# Mutating an antibody Fv against a Citrobacter tail fiber assembly protein

The site on this tail fiber assembly protein, from the Citrobacter freundii complex, posed a mixed chemical problem. Acidic and basic side chains lay along a helix among small nonpolar ones, with aromatic residues and prolines nearby. A binder had to cover the greasy patches without leaving buried charges unpartnered. All structures and binding outcomes here were computed by a structure prediction model, and none was measured experimentally.

Target sequence: IKPDDNGYPVASEPVIDYVATAEAERTSRMSVATLRINNLVEAQDDGDIADAELAELTTLREYRTKLRRLDVSNAPDVEWPAYPA

Starting Fv: VH: EVQLVESGGGLVQPGGSLRLSCAASGFSLSIFDIHWVRQAPGKGLEWVARIWPLMGTINYADSVKGRFTISADTSKNTAYLQMNSLRAEDTAVYYCARPEDPTLYTSLAYWGQGTLVTVSS VL: DIQMTQSPSSLSASVGDRVTITCRASQDIDYLLAWYQQKPGKAPKLLIYSAAFRQSGVPSRFSGSGSGTDFTLTISSLQPEDFATYYCQQGSSYTSTFGQGTKVEIK

In silico complex, binder last:
């Protein structure tokens, strides 16, 4: 609540915590990437990974690193890395 | 470029069946969830169903549960909506749509042009 | 199912006006709300995701706010191309729901 011109409290609109929301957005994207990475790692461990899947694993690890290191302090102005094609 | 193309709409009698297709290009259905959203003439949007092969999940709106079945053939990169026991209130333009990124929530960035289903005696 | 109620159902406005559309969820959906624009004969276009984040390519005159149950879409200075119907959508559950829509018409 902010004071008005006369010092009385004035109800204000609720403040969105944009940084907290952006952190939740990061977590959601990280969770999906981690699921796919884990599936690919399991295939690799089983000796059942195709060359294209191994390349996918490499690009997904890079994508997840980009997500982890992304500066979201300027939320809501955030440019998310695109999920690898 | 990401593209979604619906097909299979048409005229059908109440109680009948119809299968819609959503042909996807520029991305893999094995990764991205696909949604069906419908819009009755002159009315608002109604979410219908989702399939997400990566997560192994399928969900339906209560209004269609038990009558409609969503599926995907990842080798053809095509999603389907099988509609059985059709009713007049199922008359709508049916869109398929996809999120911008594969995330745990729903916001739909890419949409097809829609296909019209008319259920009439 | 989570019900989404939009207000108003329709409004008339002039180019340059500030337009505000509200959306109320029947239960707490945190920040998981999207806004769409739809013109006649066209598919919907995503404007805002996660309550306040502008989709790429959407003009800065569109902004979203709110969390929990009460959300607002604001168009700071209405342009001729903004006359359309606007929908909110919750995406916090295994299912999703749209509001009934708000038609913005030229005055």
């Amino acid at each position: 609540i902010k004071p008005d011109d006369n010092g009385y409290p004035v109800a204000s609109e609720p403040v969105i915590d944009y940084v907290a929301t952006a952190e939740a957005e990061r977590t959601s994207r990280m969770s999906v990437a981690t699921l796919r990475i884990n599936n690919l790692v399991e295939a690799q461990d089983d000796g059942d990974i195709a060359d294209a899947e191994l390349a996918e694993l490499t690009t997904l690890r890079e994508y997840r690193t980009k997500l982890r290191r992304l500066d979201v302090s300027n939320a809501p102005d955030v440019e998310w890395p695109a999920y690898p094609a | 470029e990401v593209q979604l193309v619906e097909s299979g709409g048409g005229l059908v009698q109440p109680g009948g069946s119809l299968r819609l297709s959503c042909a996807a290009s520029g991305f893999s259905l094995s990764i991205f969830d696909i949604h069906w959203v419908r819009q009755a003439p002159g009315k608002g949007l109604e979410w219908v169903a989702r399939i997400w092969p990566l997560m192994g999940t399928i969900n339906y709106a209560d209004s269609v549960k038990g009558r409609f079945t969503i599926s995907a053939d990842t080798s053809k990169n095509t999603a389907y909506l099988q509609m059985n026991s059709l009713r007049a209130e199922d008359t709508a333009v049916y869109y398929c749509a996809r999120p911008e990124d594969p995330t745990l929530y729903t916001s739909l960035a890419y949409w097809g042009q829609g296909t019209l289903v008319t259920v009439s005696s | 199912d989570i019900q989404m109620t939009q207000s108003p159902s329709s409004l008339s406005a002039s180019v340059g006006d500030r337009v505000t559309i509200t959306c109320r969820a029947s239960q707490d959906i945190d920040y998981l709300l999207a806004w769409y624009q739809q013109k006649p004969g066209k598919a919907p276009k995503l404007l805002i995701y996660s309550a306040a984040f502008r989709q790429s390519g959407v003009p800065s005159r569109f902004s979203g706010s709110g969390s929990g149950t009460d959300f607002t879409l604001t168009i700071s200075s209405l342009q001729p191309e903004d006359f359309a119907t606007y929908y909110c959508q919750q995406g916090s559950s295994y299912t999703s729901t749209f509001g009934q829509g708000t038609k913005v018409e030229i005055k």

Numbering runs sequentially along each chain, not by an antibody scheme. Binder residues carry VH or VL, and unlabelled residues are the target's. Each variant was compared with the baseline, the best design up to that point.

## VH T103P + Y105W, VL Y31F

VH T103 lay against R29, VH Y105 hydrogen-bonded to E25, and VL Y31 covered T21 and A24. Predicted binding was much weaker with the three mutations. The phenylalanine kept its contacts, but the proline only grazed E25 and S28, and the tryptophan met A24, E25 and S28 without the hydrogen bond. Poorer engagement of both E25 and R29 may have been the cost.

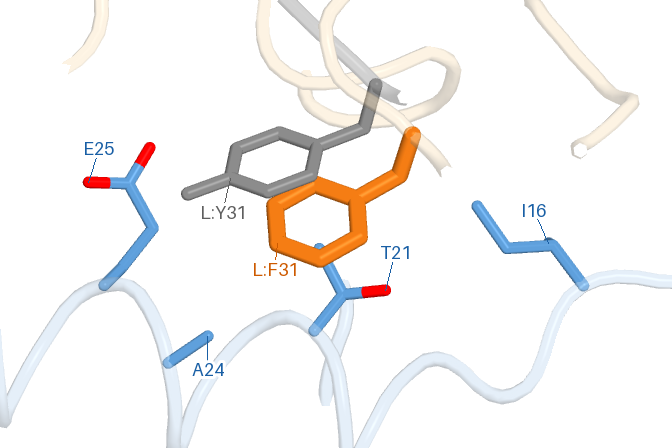
VL Y31F near I16, T21, A24 and E25, with the old side chain gray, the new one orange and target residues blue. These views use one predicted model apiece and draw its polar contacts as dashes; the text follows the consensus of the predictions, so the two can differ.

## VH P102W, VL Y49R

VH P102 touched V32 and Y83, while the framework residue VL Y49 rested on E25 and hydrogen-bonded to W80. This pair was predicted to be very harmful. The model could not place the variant reliably, so contacts offered no explanation, though tryptophan would have demanded far more room than proline.

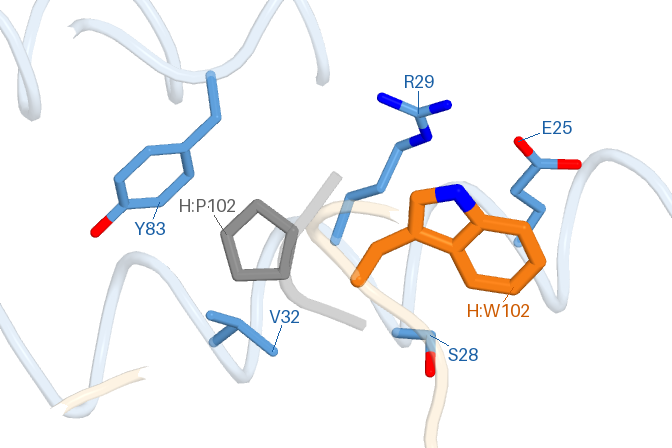
VH P102W with E25, S28, R29, V32 and Y83.

## VH L104E, VL Y49A

VH L104 contacted S28 and V32, its backbone hydrogen-bonding to S28, and VL Y49 bridged E25 and W80. Predicted affinity was far lower, and the binding geometry was uncertain. Glutamate may have been repelled by nearby E25, and alanine could supply neither the tyrosine's ring nor its hydroxyl.

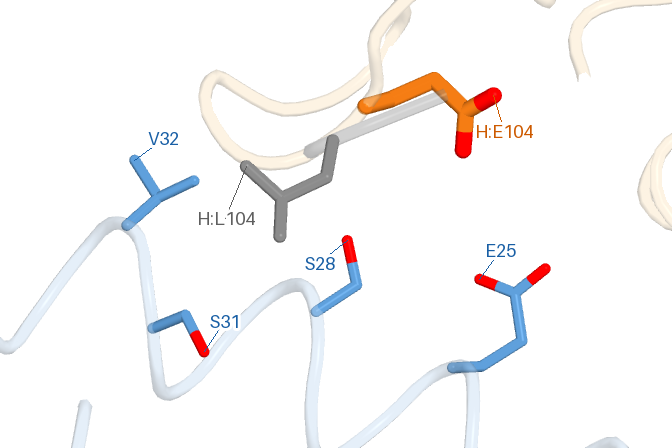
VH L104E, overlaid on the baseline pose, with E25, S28, S31 and V32.

## VH P102K + L104F

VH P102 and VH L104 both leaned on V32, also reaching Y83 and S28 respectively. The mutations were predicted to weaken binding sharply. Lysine retained the proline's partners, while phenylalanine kept the backbone hydrogen bond and touched S31 and V32. However, the salt bridge from VH D101 to R29 disappeared, as did contacts from VH I31 to R36 and VL Y49 to E25. The larger side chains had perhaps shifted CDR-H3.

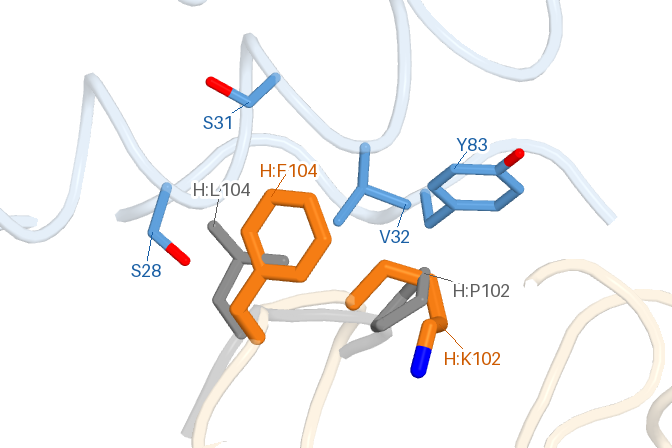
VH L104F + P102K with S28, S31, V32 and Y83.

## VH W52F + Y105A

VH W52 sat on V32, and VH Y105 engaged E25. Shrinking both was predicted to diminish binding greatly. Neither replacement kept a consistent hold on the target, and VL Y49 and VL S50 no longer packed against E25. Interface area seemed to have been lost with nothing comparable in return.

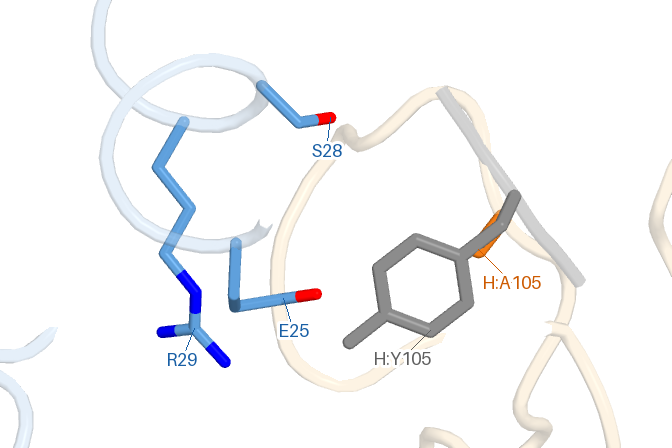
VH Y105A with E25, S28 and R29.

## VH T103D + Y105W, VL S50I

VH T103 touched R29, while VH Y105 and VL S50 each hydrogen-bonded to E25. The variant's predicted binding was far weaker, and no dependable complex emerged. Isoleucine cannot donate a side-chain hydrogen bond, so the E25 carboxylate may have been left short of partners.

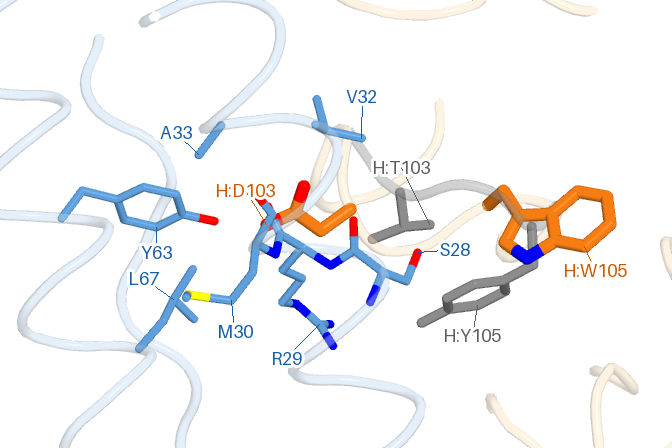
VH T103D + Y105W, superposed on the baseline pose, with S28, R29, V32, A33 and Y63.

## VH L104V, VL Y31K + F53Y

VH L104 met S28 and V32, VL Y31 met T21 and A24, and VL F53 lay among T21, A22, A75, P76 and V78. Together the mutations were predicted to be highly harmful. With the pose unresolved, the cause was unclear, although both VL changes brought polar groups to largely nonpolar surfaces.

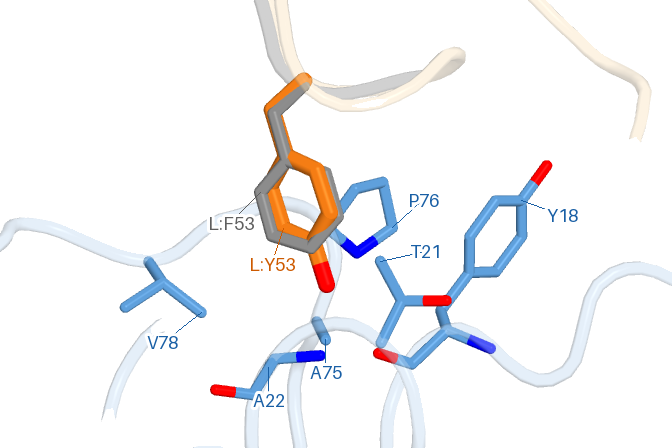
VL F53Y, laid onto the baseline pose, with Y18, T21, A22, A75, P76 and V78.

## VL Y31F + Y49N

VL Y31 covered T21 and A24, and VL Y49 contacted E25 and W80. Predicted affinity fell steeply, and the Fv had no trustworthy placement. Phenylalanine had preserved the T21 and A24 contacts earlier, which cast tentative suspicion on asparagine, probably too short to span E25 and W80.

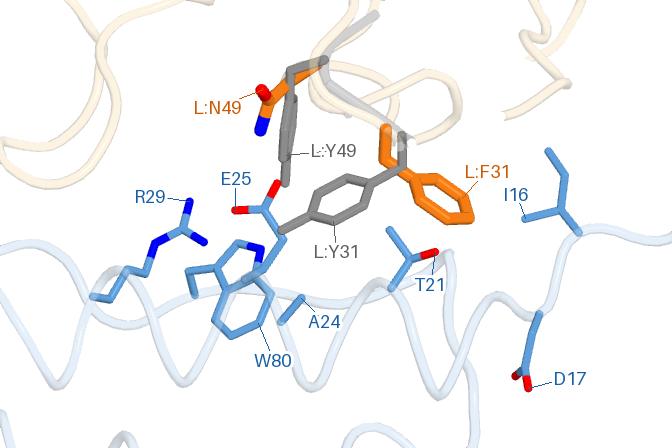
VL Y31F + Y49N, overlaid on the baseline pose, with T21, A24, E25, R29 and W80.

## VH I31V, VL F53K

VH I31 touched R36 and Y83, and VL F53 occupied the patch between A22 and P76. These mutations were predicted to weaken binding severely. No convincing pose was available to inspect, but burying lysine's charge in that nonpolar patch would plausibly have been costly.

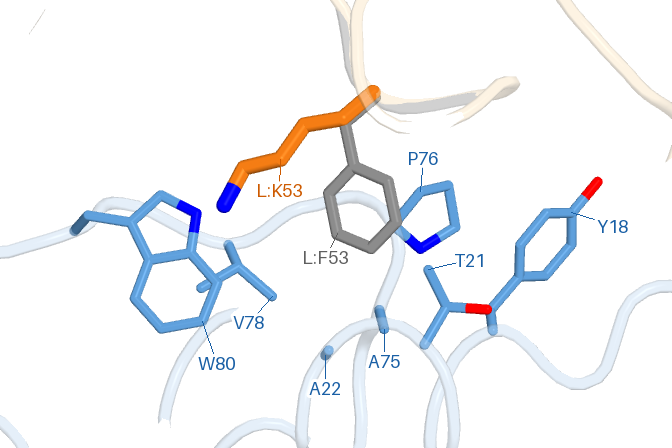
VL F53K, superposed on the baseline pose, with Y18, T21, A22, A75, P76, V78 and W80.

## VL S50T + F53L

VL S50 hydrogen-bonded to E25, and VL F53 spread across T21, A22, A75, P76 and V78. The pair was predicted to strengthen binding and became the baseline. Threonine kept the hydrogen bond and added packing on T21. Leucine touched T21, A22, E25 and P76, and VL A52 also reached T21, although a few VH contacts were exchanged for others. An extra methyl beside a smaller hydrophobe may have seated CDR-L2 more snugly on the helix, but neither mutation was tested alone.

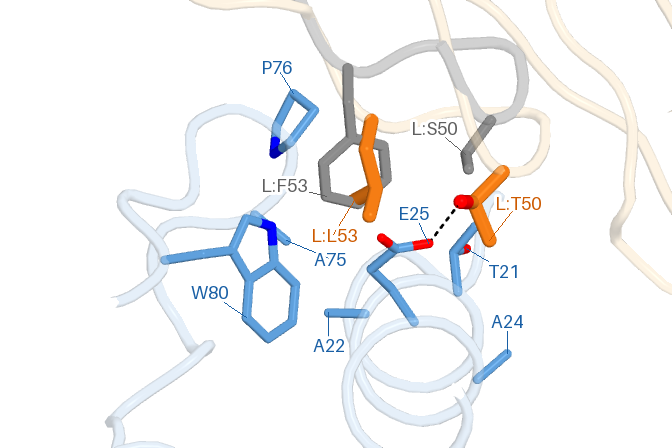
VL F53L + S50T with T21, A22, A24, E25, A75, P76 and W80.

## VH L104M, VL Y31N + R54S

In the new baseline, VH L104 touched S31 and V32 and kept its backbone bond to S28, while VL Y31 covered A20, T21 and A24. VL R54 made a salt bridge with D77 and a backbone hydrogen bond with P76. Predicted binding was much weaker, and the variant's position was indeterminate. Removing both an aromatic ring and a charge pair could have contributed.

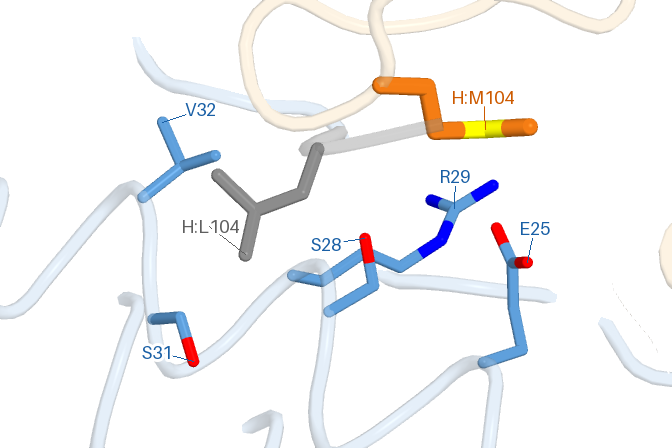
VH L104M, laid onto the baseline pose, with E25, S28, R29, S31 and V32.

## VH T103F, VL T50S

VH T103 rested against R29, and VL T50 contacted T21 and E25. The variant was predicted to be strongly harmful. The restored serine kept only the E25 hydrogen bond, and phenylalanine lay on V32 instead of R29. VH W52 lost V32, and VH L104 lost its bond to S28. Despite some new contacts elsewhere, the ring may have crowded out its neighbours.

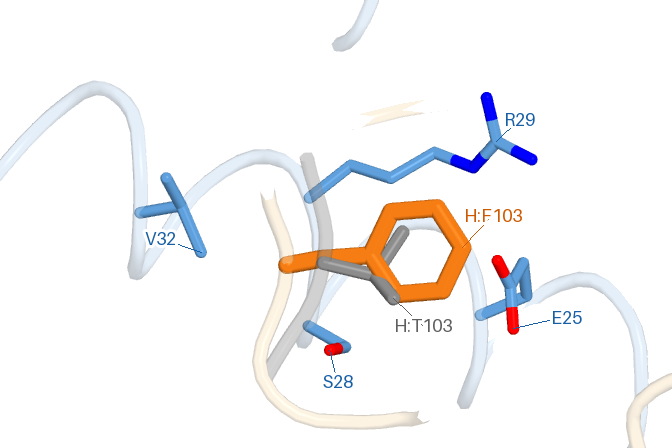
VH T103F with E25, S28, R29 and V32.

## VH M55L + L104Q

VH M55 lay on V32 and L35, and VH L104 on S31 and V32, with its backbone bonded to S28. Predicted affinity was higher, and both mutations were carried forward. The new leucine retained methionine's partners, whereas glutamine lay against R29. VH T103 gained V32, VH L54 gained Y83, and VH D101 traded a hydrogen bond to the Y83 backbone for one to Y63. CDR-H3 appeared to have resettled, perhaps because a neutral amide suited the charged surface around E25 and R29.

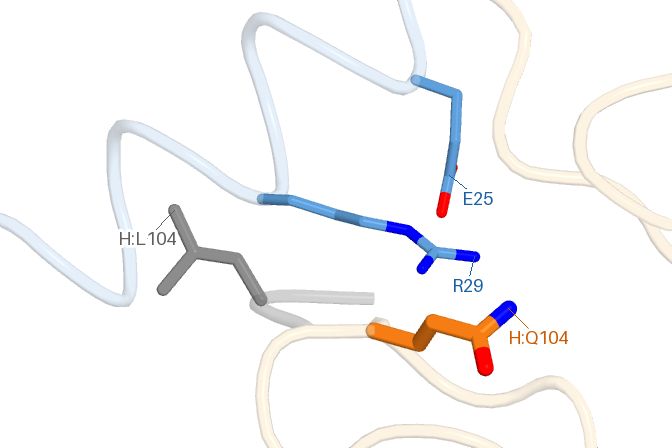
VH L104Q with E25 and R29, the previous binder overlaid on the new pose.

## VH Y105I, VL S93Y + Y94S

By this stage VH Y105 touched only S28, and neither VL S93 nor VL Y94 made lasting contact. The combination was predicted to boost binding and became the baseline. Isoleucine reached V32, and the new VL Y93 covered V32 and L35, while VL S94 made no stable contact. Fuller burial of that hydrophobic patch probably outweighed the lost backbone bond from VL R54 to P76. VH Y105 may also have become easier to replace once it no longer bonded to E25.

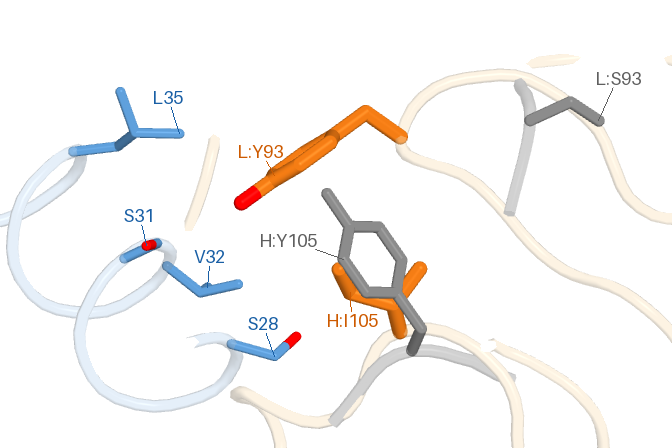
VH Y105I and VL S93Y with S28, S31, V32 and L35.

## VH D101F, VL A52H

VH D101 formed a salt bridge with R29 and a hydrogen bond with Y63, and VL A52 touched Y18 and T21. Predicted binding was far weaker. Histidine added a contact with I16 and a hydrogen bond to T21. Phenylalanine lay against R29 and Y83 but could make neither polar interaction, and VH T103 lost R29 and V32. Leaving R29 without its counter-charge was the likeliest cause.

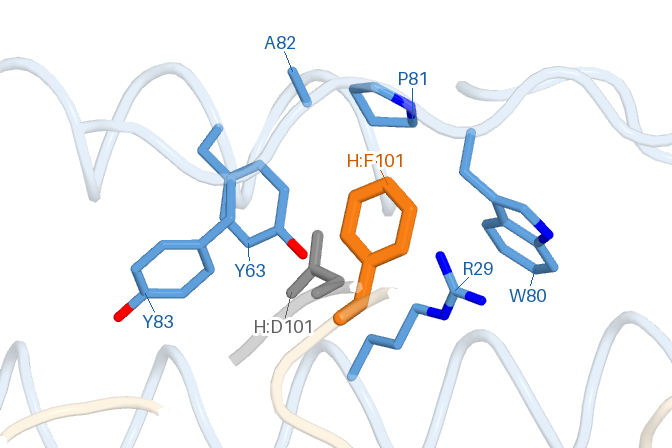
VH D101F with R29, Y63, W80, P81, A82 and Y83.

## The final design

The best design carried VH M55L + L104Q + Y105I and VL S50T + F53L + S93Y + Y94S. Its predicted binding was much stronger than that of the starting Fv, and its interface was modelled with confidence.

Final Fv: VH: EVQLVESGGGLVQPGGSLRLSCAASGFSLSIFDIHWVRQAPGKGLEWVARIWPLLGTINYADSVKGRFTISADTSKNTAYLQMNSLRAEDTAVYYCARPEDPTQITSLAYWGQGTLVTVSS VL: DIQMTQSPSSLSASVGDRVTITCRASQDIDYLLAWYQQKPGKAPKLLIYTAALRQSGVPSRFSGSGSGTDFTLTISSLQPEDFATYYCQQGSYSTSTFGQGTKVEIK

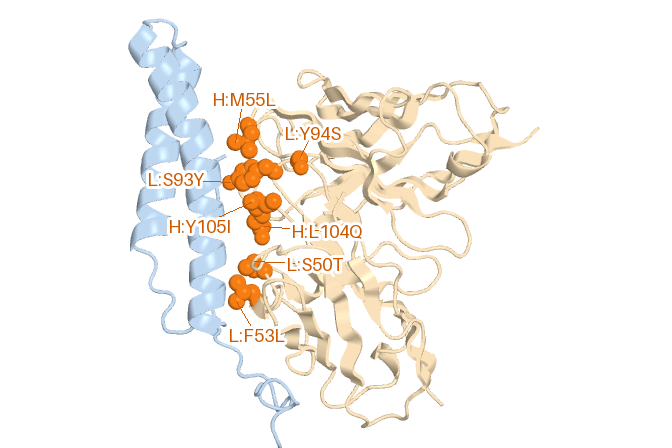
The final complex, with the target pale blue, the binder pale orange and side chains differing from the start as orange spheres.

## What the predictions favored

Because mutations came in groups, preferences at single positions remained inferences. The predictions favored polar partners for the helix's central charges. In the final model, the carboxylate of VH D101 paired with R29 and Y63, while the hydroxyl of VL T50 and the amide of VH Q104 hydrogen-bonded to E25. VL Y49 linked E25 to W80, and compact VH T103 fitted among R29, V32, A33, Y63 and Y83.

Around that core, they favored hydrophobic cover: VH W52, VH L55, VH I105 and VL Y93 over the V32 and L35 patch, VH I31 and VH P102 on Y83, and VL Y31 and VL L53 around T21. They disfavored variants with bulky residues at VH 102 or 103, a charge at VH 104 or VL 53, or the loss of VH D101, VL Y49 or the hydroxyl at VL 50.